Mutating a nanobody against a bacterial hemerythrin family protein

Target sequence: MSDIFKWNDEYLIGIDEIDEQHKRLFSIAATFEQAKTDSQSIKALMEVFRYTREHFTLEEEFMKKVNYPGYYEHEQEHETFIDELNDLVADFDNSLEERDKLIALLAHWVVDHICNSDHLISSFVDTKT

Starting nanobody: QVQLVESGGGLVQAGGSLRLSCAASGRGFKNLIIGWFRQAPGKERDIVAAISHNEVLVYYADSVKGRFTISRDNAKNTVYLQMNSLKPEDTAVYYCNAQGLKGRGGSRKGSWGQGTQVTVSS

Co-folded model of the target and the binder:
Amino acid sequence: MSDIFKWNDEYLIGIDEIDEQHKRLFSIAATFEQAKTDSQSIKALMEVFRYTREHFTLEEEFMKKVNYPGYYEHEQEHETFIDELNDLVADFDNSLEERDKLIALLAHWVVDHICNSDHLISSFVDTKT
Amino acid sequence: QVQLVESGGGLVQAGGSLRLSCAASGRGFKNLIIGWFRQAPGKERDIVAAISHNEVLVYYADSVKGRFTISRDNAKNTVYLQMNSLKPEDTAVYYCNAQGLKGRGGSRKGSWGQGTQVTVSS
Repeated sequence: MSDIFKWNDEYLIGIDEIDEQHKRLFSIAATFEQAKTDSQSIKALMEVFRYTREHFTLEEEFMKKVNYPGYYEHEQEHETFIDELNDLVADFDNSLEERDKLIALLAHWVVDHICNSDHLISSFVDTKT
Repeated sequence: QVQLVESGGGLVQAGGSLRLSCAASGRGFKNLIIGWFRQAPGKERDIVAAISHNEVLVYYADSVKGRFTISRDNAKNTVYLQMNSLKPEDTAVYYCNAQGLKGRGGSRKGSWGQGTQVTVSS
């Protein structure tokens, strides 16, 4: 069992609905990491794509609602992740090598995006209040 | 920009069969994983089956294993759900959704079509 996707309250950015979705992202990524069969892996990947779209939509709507000035740069990070995920899944065969690539992408996405990009949204909102 | 059209539903007696189709269209888009979902009245949408674009990975919900078969025809950009030995519990609106679809604005939300009704009478 890996700790890569273990939730830590230090990851909270202070926006309740986004924080709940971040927790779900960790849970879904952990499910993919723990999948052992082809059937488990494709189910987990369907959830990764579905949840990623829901999460990015919510976050982007929130950024527009608060007039976050970094909206376009943040949206581009979302599009880059989706493109990278699509590329890895296109020839995914559930081999150890392909699984490691997807796990690394998910880990990088979760850590860098939450710690760097999503935190900037909450910092902006705090200065307005 | 990408359109998904479900078809093939209907009324069928228990033990019968239906084949659902999900036709995907749209320029510049690549379907990576296509899933069939179903929603009975008052329930959430549940995943029924999924197939990767290259057909390497296939998923079936436990409730349909051995009875349903997902397949795809890449030349027609269409995914099929062959449903055999249908039970009244299979009654639902069936939806297809293509994961890996890329959209701008509203289409990123994973557009759901109207679905196709499957009704299984006893």

The site was a largely helical face of the target. Its hydrophobic residues I42, M46, F49 and V89 lay between a loop carrying F92 and D93 and a charged region containing R53, E60, E75, E79 and D83. Both chains are numbered sequentially, without an antibody numbering scheme. Nothing here was measured: the structures were predicted, and every effect reflects a computed assessment of the interface. Each round mutated the nanobody and was compared with the parent sequence, the best design up to then.

Round 1. Q99→D and R108→Y both changed CDR3. Q99 had rested against target M46 and F49 and hydrogen-bonded to R53, while R108 had lain on target F56 and formed salt bridges with E60 and E79. The pair came out behind in the prediction. No reliable binding mode emerged, so any explanation is tentative, but a carboxylate beside hydrophobic residues and the loss of a positive charge beside glutamates were both plausible costs.

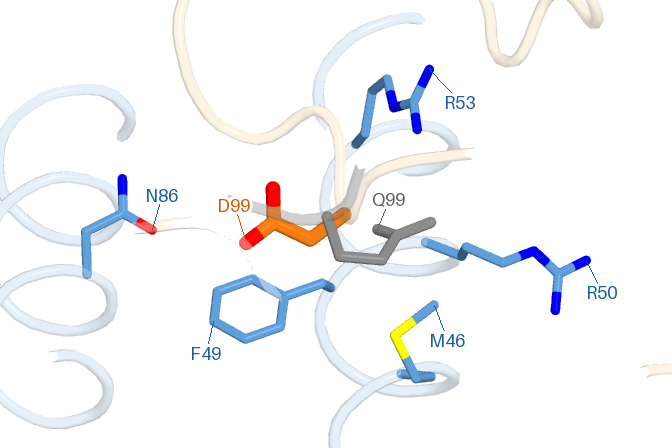
Q99→D near target M46, F49 and R53, with the old side chain in gray, the new one in orange and target residues in blue. The close-ups each come from a single predicted structure, whose polar contacts are dashed; the description keeps to bonds found in a majority of the models.

Round 2. V58→K altered a CDR2 residue that grazed target S39 and I42, and G110→D a CDR3 residue with no lasting contact. The prediction put this design far ahead, and it became the parent sequence. K58 stayed peripheral, but D110 formed a salt bridge with target R53. Elsewhere, nanobody K30 paired with target D87, N54 hydrogen-bonded to the backbone of target F92, and L57 reached target D93. The charge pairing at R53 may have helped, though neither mutation was tested alone.

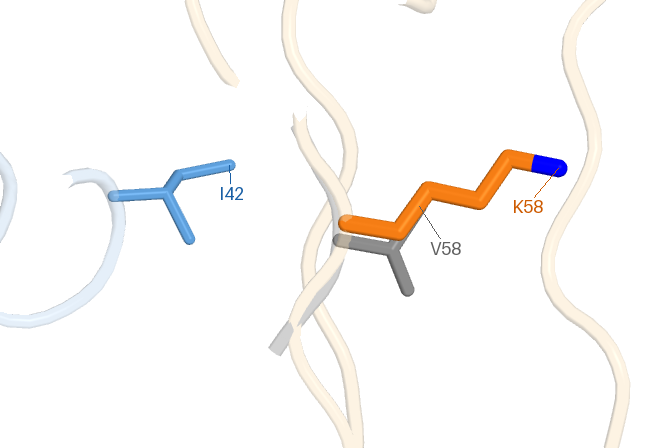
V58→K beside target I42.

Round 3. Q99→N and G103→R came next, both in CDR3. Q99 now leaned on target M46, and G103 only skimmed target E79 and I82. The result was about level with the parent sequence, which was kept. The nanobody shifted, with N99 meeting target F49 and hydrogen-bonding to N86, while R103 hardly reached E79. New framework contacts with target K43 and R50 may have offset the lost K30 and N54 interactions.

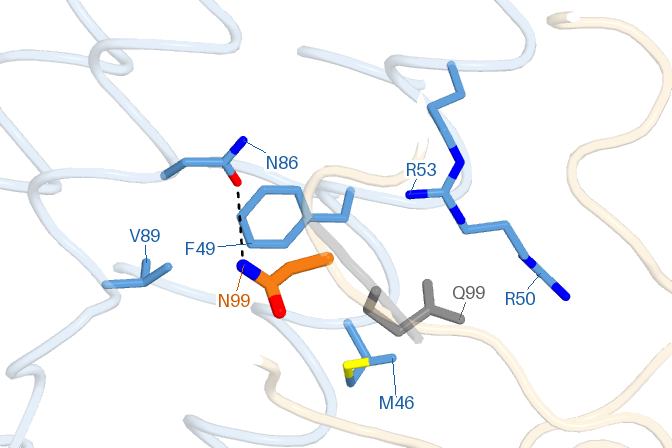
Q99→N among target M46, F49, N86 and V89.

Round 4. K58→T changed a residue at the fringe of target D38, S39 and I42, and R108→T replaced the arginine that engaged target F56, E60 and E79. This variant fell behind in the prediction. T58 remained marginal, and T108 merely brushed target R53. Threonine has neither arginine's reach nor its charge, making position 108 the likelier source of the loss.

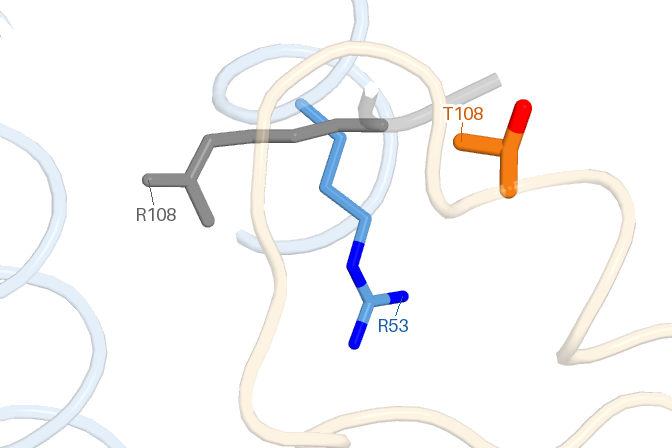
R108→T near target R53, with the old nanobody laid onto the new pose.

Round 5. Q99→N was paired with K109→G in CDR3. Q99 had touched target M46, whereas K109 had no consistent partner in this parent sequence. The design came out behind. The pose moved, placing N99 against target F49 and V89 and leaving G109 faintly in touch with target R53 and T57. The loss of N54's hydrogen bond to the target loop may have contributed.

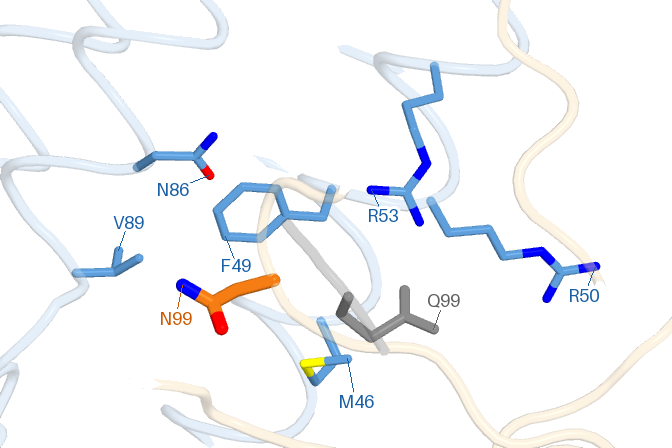
Q99→N with target M46, F49 and V89.

Round 6. G35→Q in CDR1 and S52→E in CDR2 enlarged small residues that lightly touched target M46 and I42, respectively. The prediction left the pair far behind, with no dependable placement of the nanobody. Larger polar side chains may have been hard to accommodate against this hydrophobic surface, but there were no trustworthy contacts to confirm that.

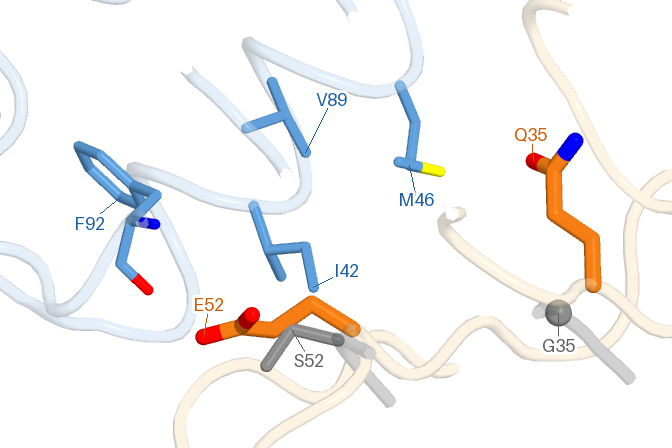
S52→E and G35→Q near target I42, M46, V89 and F92.

Round 7. Q99→N was tried alone, shortening the side chain on target M46 by one methylene. It came out behind in the prediction. N99 sat against target F49 and V89 instead, and although the framework gained contacts, CDR2 lost N54's hydrogen bond and V56's contact with target D93. Glutamine's extra length seemed to suit this pose. The result also suggested that G103→R had compensated in round 3, and that Q99→N could account for the loss in round 5.

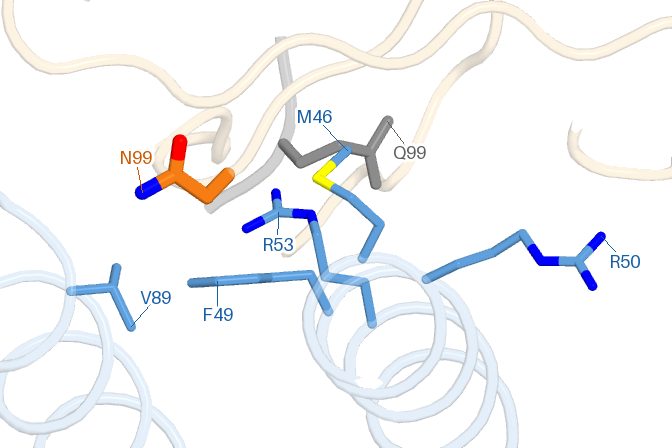
Q99→N alongside target M46, F49, R53 and V89.

Round 8. S52→Y and V56→Y put aromatic rings into CDR2, where S52 had grazed target I42 and V56 had rested on target D93. The design finished far behind the parent sequence. Y52 did settle against target I42 and F92 and hydrogen-bond to the V89 backbone, but Y56 found no stable partner, and N54 lost its hydrogen bond. The added bulk probably disturbed how CDR2 met the target loop.

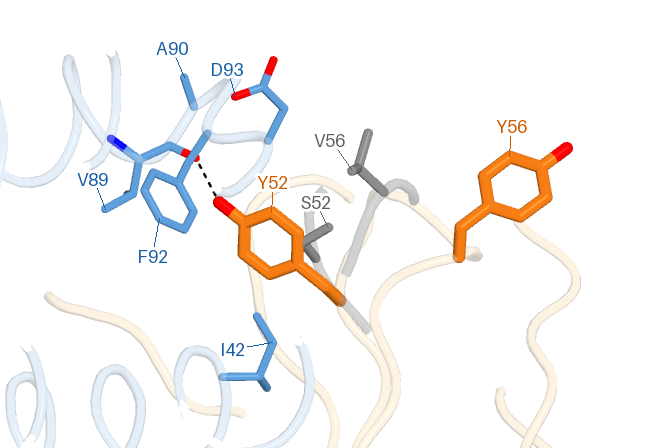
S52→Y and V56→Y near target I42, V89, F92 and D93.

Round 9. N54→L and L57→A also changed CDR2. N54 had hydrogen-bonded to the backbone of target F92, and L57 had spread across target D38, S41, I42, F92 and D93. In the prediction, this pair came out far behind. L54 only brushed F92, A57 retained just D38 and I42, and nanobody D110 lost its salt bridge. Leucine's side chain cannot hydrogen-bond and alanine covers little surface, so either mutation could have loosened this edge.

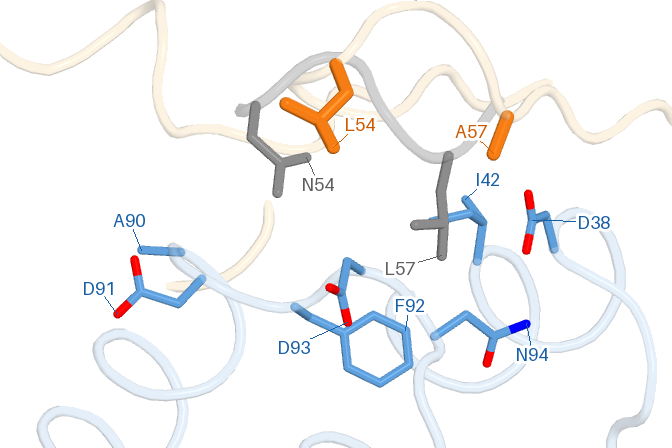
L57→A and N54→L near target D38, I42, F92 and D93.

Round 10. L32→F replaced a CDR1 leucine lying on target N86 and A90, and S52→M lengthened the serine near target I42. The variant trailed in the prediction. M52 reached target I42 and F92, but F32 made no sustained contact, nanobody I33 left I42, and N54's hydrogen bond disappeared. As in round 8, filling the space at 52 may have displaced neighbouring contacts, although the second mutation clouded the reading.

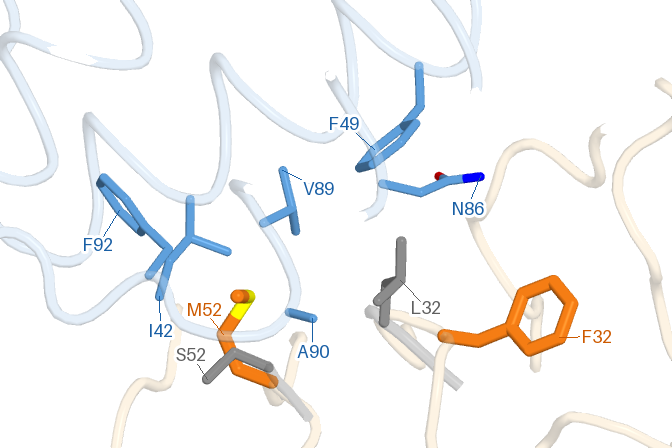
S52→M and L32→F near target I42, N86, A90 and F92.

Round 11. V56→F was combined with G103→R. The valine had contacted target D93, and the glycine had been just within reach of target E79 and I82. Together they came out behind. R103 formed a salt bridge with target D83 and nanobody R104 engaged target Y71 and E75, but R108 slipped off target F56. The new phenylalanine gave up D93 and only skimmed target D38, hinting again that a ring fitted position 56 poorly.

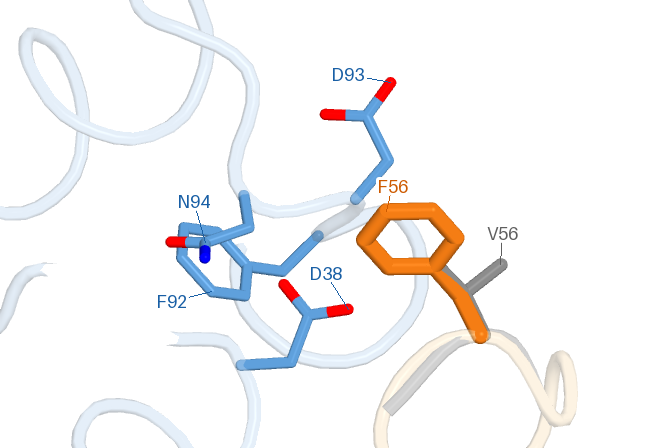
V56→F near target D38, F92 and D93.

Round 12. H53→P changed a CDR2 residue in slight contact with target A90, and K109→G removed a side chain with no regular partner. This design came out ahead in the prediction and took over as the parent sequence. P53 nestled against target V89 and A90, while G109 made no steady contact. Proline's compact nonpolar ring probably suited that patch and may have stiffened CDR2, though a contribution from G109 could not be excluded. K30's salt bridge was lost, so it appeared dispensable.

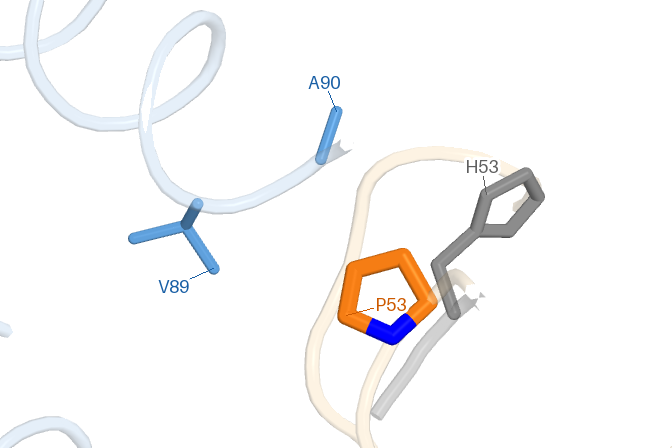
H53→P beside target V89 and A90.

Round 13. G103→R was made alone, at a glycine that scarcely touched target E79. The prediction placed it ahead, making it the new parent sequence. R103 formed salt bridges with target E60 and E75 and hydrogen-bonded to Y71, with a backbone hydrogen bond to E79 as well. Nanobody K102 settled onto target E79 and I82, and G106 made a backbone hydrogen bond to target K64. A long, positive side chain evidently suited this acidic cluster despite the like charge of K64 nearby. R103 had not made these bonds in rounds 3 and 11, so its placement seemed to depend on the surrounding sequence.

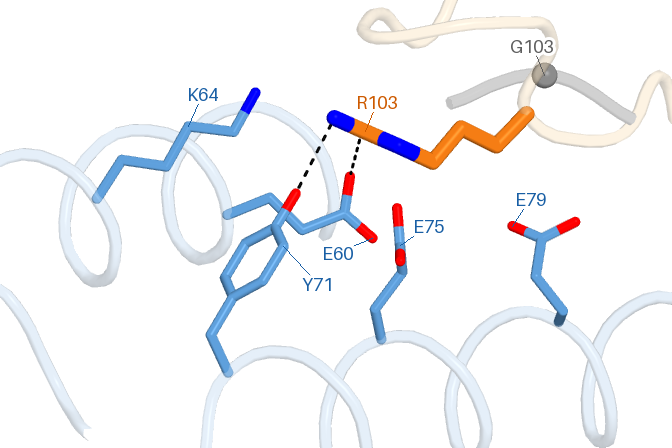
G103→R among target E60, K64, Y71, E75 and E79.

Round 14. G28→S altered a CDR1 residue with no persistent target contact, and Q99→N shortened the glutamine now lying on target M46 and F49. The pair landed far behind in the prediction. S28 stayed off the target and N99 kept both partners, but nanobody K102 lost its close contact with target I82 and D83, and R103 lost target E60. The cost may have arisen further along CDR3.

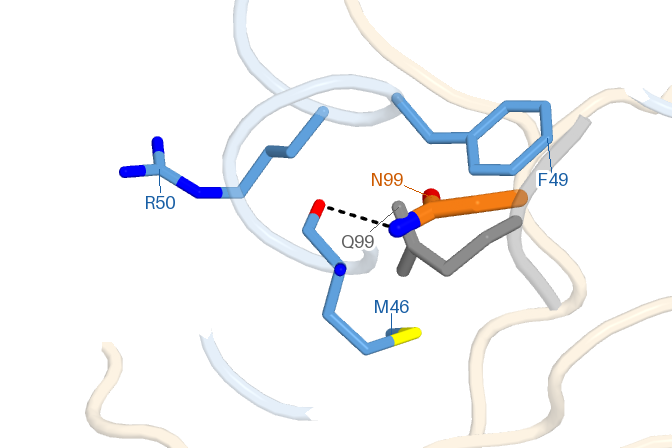
Q99→N near target M46, F49 and R50.

Round 15. Q99→N, at the contact with target M46 and F49, was joined by S107→P at a CDR3 position with no fixed partner. This design came out far behind. N99 held the same contacts and P107 grazed target T57 and E61, while nanobody K102 no longer lay against target E79, I82 and D83. Proline's rigidity, the shorter residue at 99, or both may have reshaped the loop.

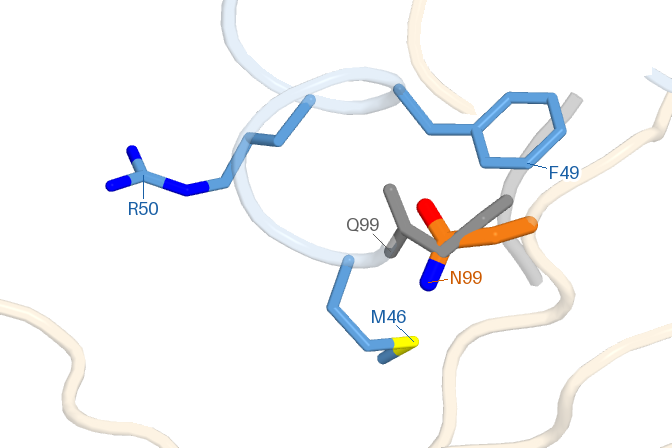
Q99→N facing target M46 and F49.

Round 16. I34→M changed a CDR1 residue that did not engage the target, alongside Q99→N at target M46 and F49. The prediction was essentially unchanged, and the parent sequence stayed. M34 remained out of contact and N99 kept its partners, although the hydrogen bonds from R103 to target Y71 and from G106 to target K64 vanished. Asparagine was thus tolerable in some combinations, for reasons the contacts did not reveal.

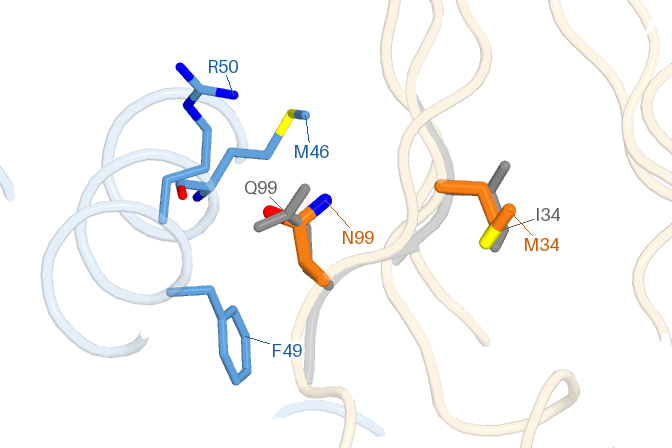
Q99→N and I34→M, with target M46, F49 and R50.

Round 17. L32→Y replaced a leucine that by now only brushed target N86, and Q99→N again shortened the residue on target M46 and F49. The variant dropped far behind in the prediction. Like F32 earlier, Y32 found no lasting partner. N99 kept only F49, and R103 lost its bonds to target E60 and Y71. A weakened CDR3 network was a plausible cause, but it could not be assigned to either mutation.

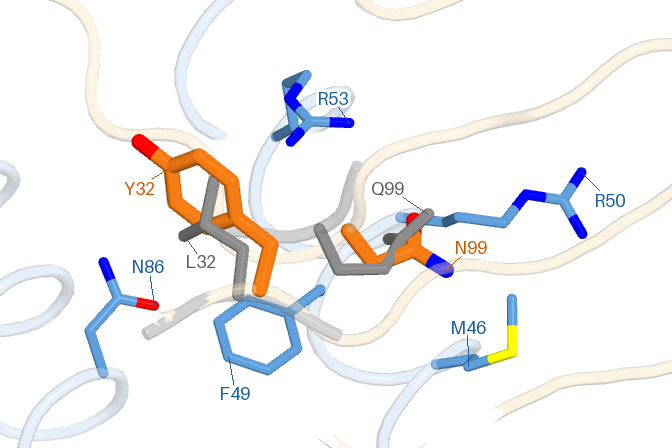
Q99→N and L32→Y near target M46, F49 and N86.

Round 18. F29→I swapped a CDR1 residue with no steady target contact. It came out about even with the parent sequence and was not carried forward. I29 also stayed clear of the target, and only G106's backbone hydrogen bond to target K64 was lost, as might be expected of a hydrophobic swap outside the interface.

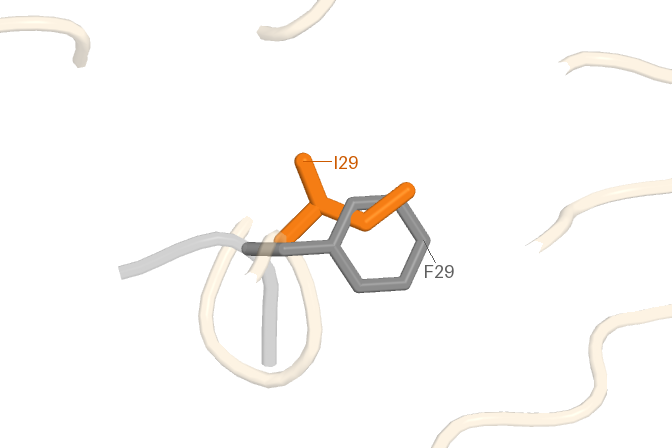
F29→I, with no target residue close enough to be drawn.

The best design was that of round 13, carrying H53→P, V58→K, G103→R, K109→G and G110→D. It came out far ahead of the starting nanobody, with a confidently predicted interface.

Final nanobody: QVQLVESGGGLVQAGGSLRLSCAASGRGFKNLIIGWFRQAPGKERDIVAAISPNEVLKYYADSVKGRFTISRDNAKNTVYLQMNSLKPEDTAVYYCNAQGLKRRGGSRGDSWGQGTQVTVSS

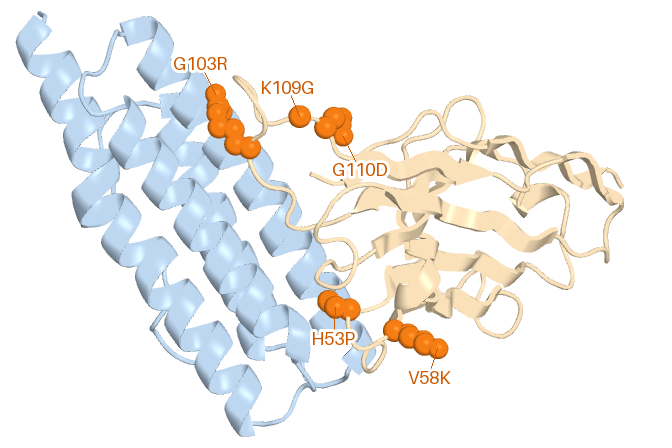
The whole final complex, with the target in pale blue, the nanobody in pale orange and side chains that differ from the start as orange spheres.

For this target, the predictions favored nonpolar cover over I42, M46, F49 and V89, supplied by nanobody I33, F37, I47 and A50, with glutamine the safer choice at 99. In CDR2 they favored a compact P53 on target V89 and A90, N54 hydrogen-bonding to the target F92 backbone, a modest V56 on target D93, and L57 spanning target I42 and the loop.

In CDR3, they favored long, positive side chains: K102 toward target D83, R103 toward target E60 and E75, and R108 toward target E60 and E79. Of the retained mutations, only G103→R showed a benefit on its own. D110 arrived with the largest gain, but in the final model target R53 was held by the backbone of G109 instead.

The predictions argued against enlarging nanobody positions 35 or 52, placing aromatic rings at 32 or 56, or giving up N54, L57 or R108, although all of those warnings came from paired mutations.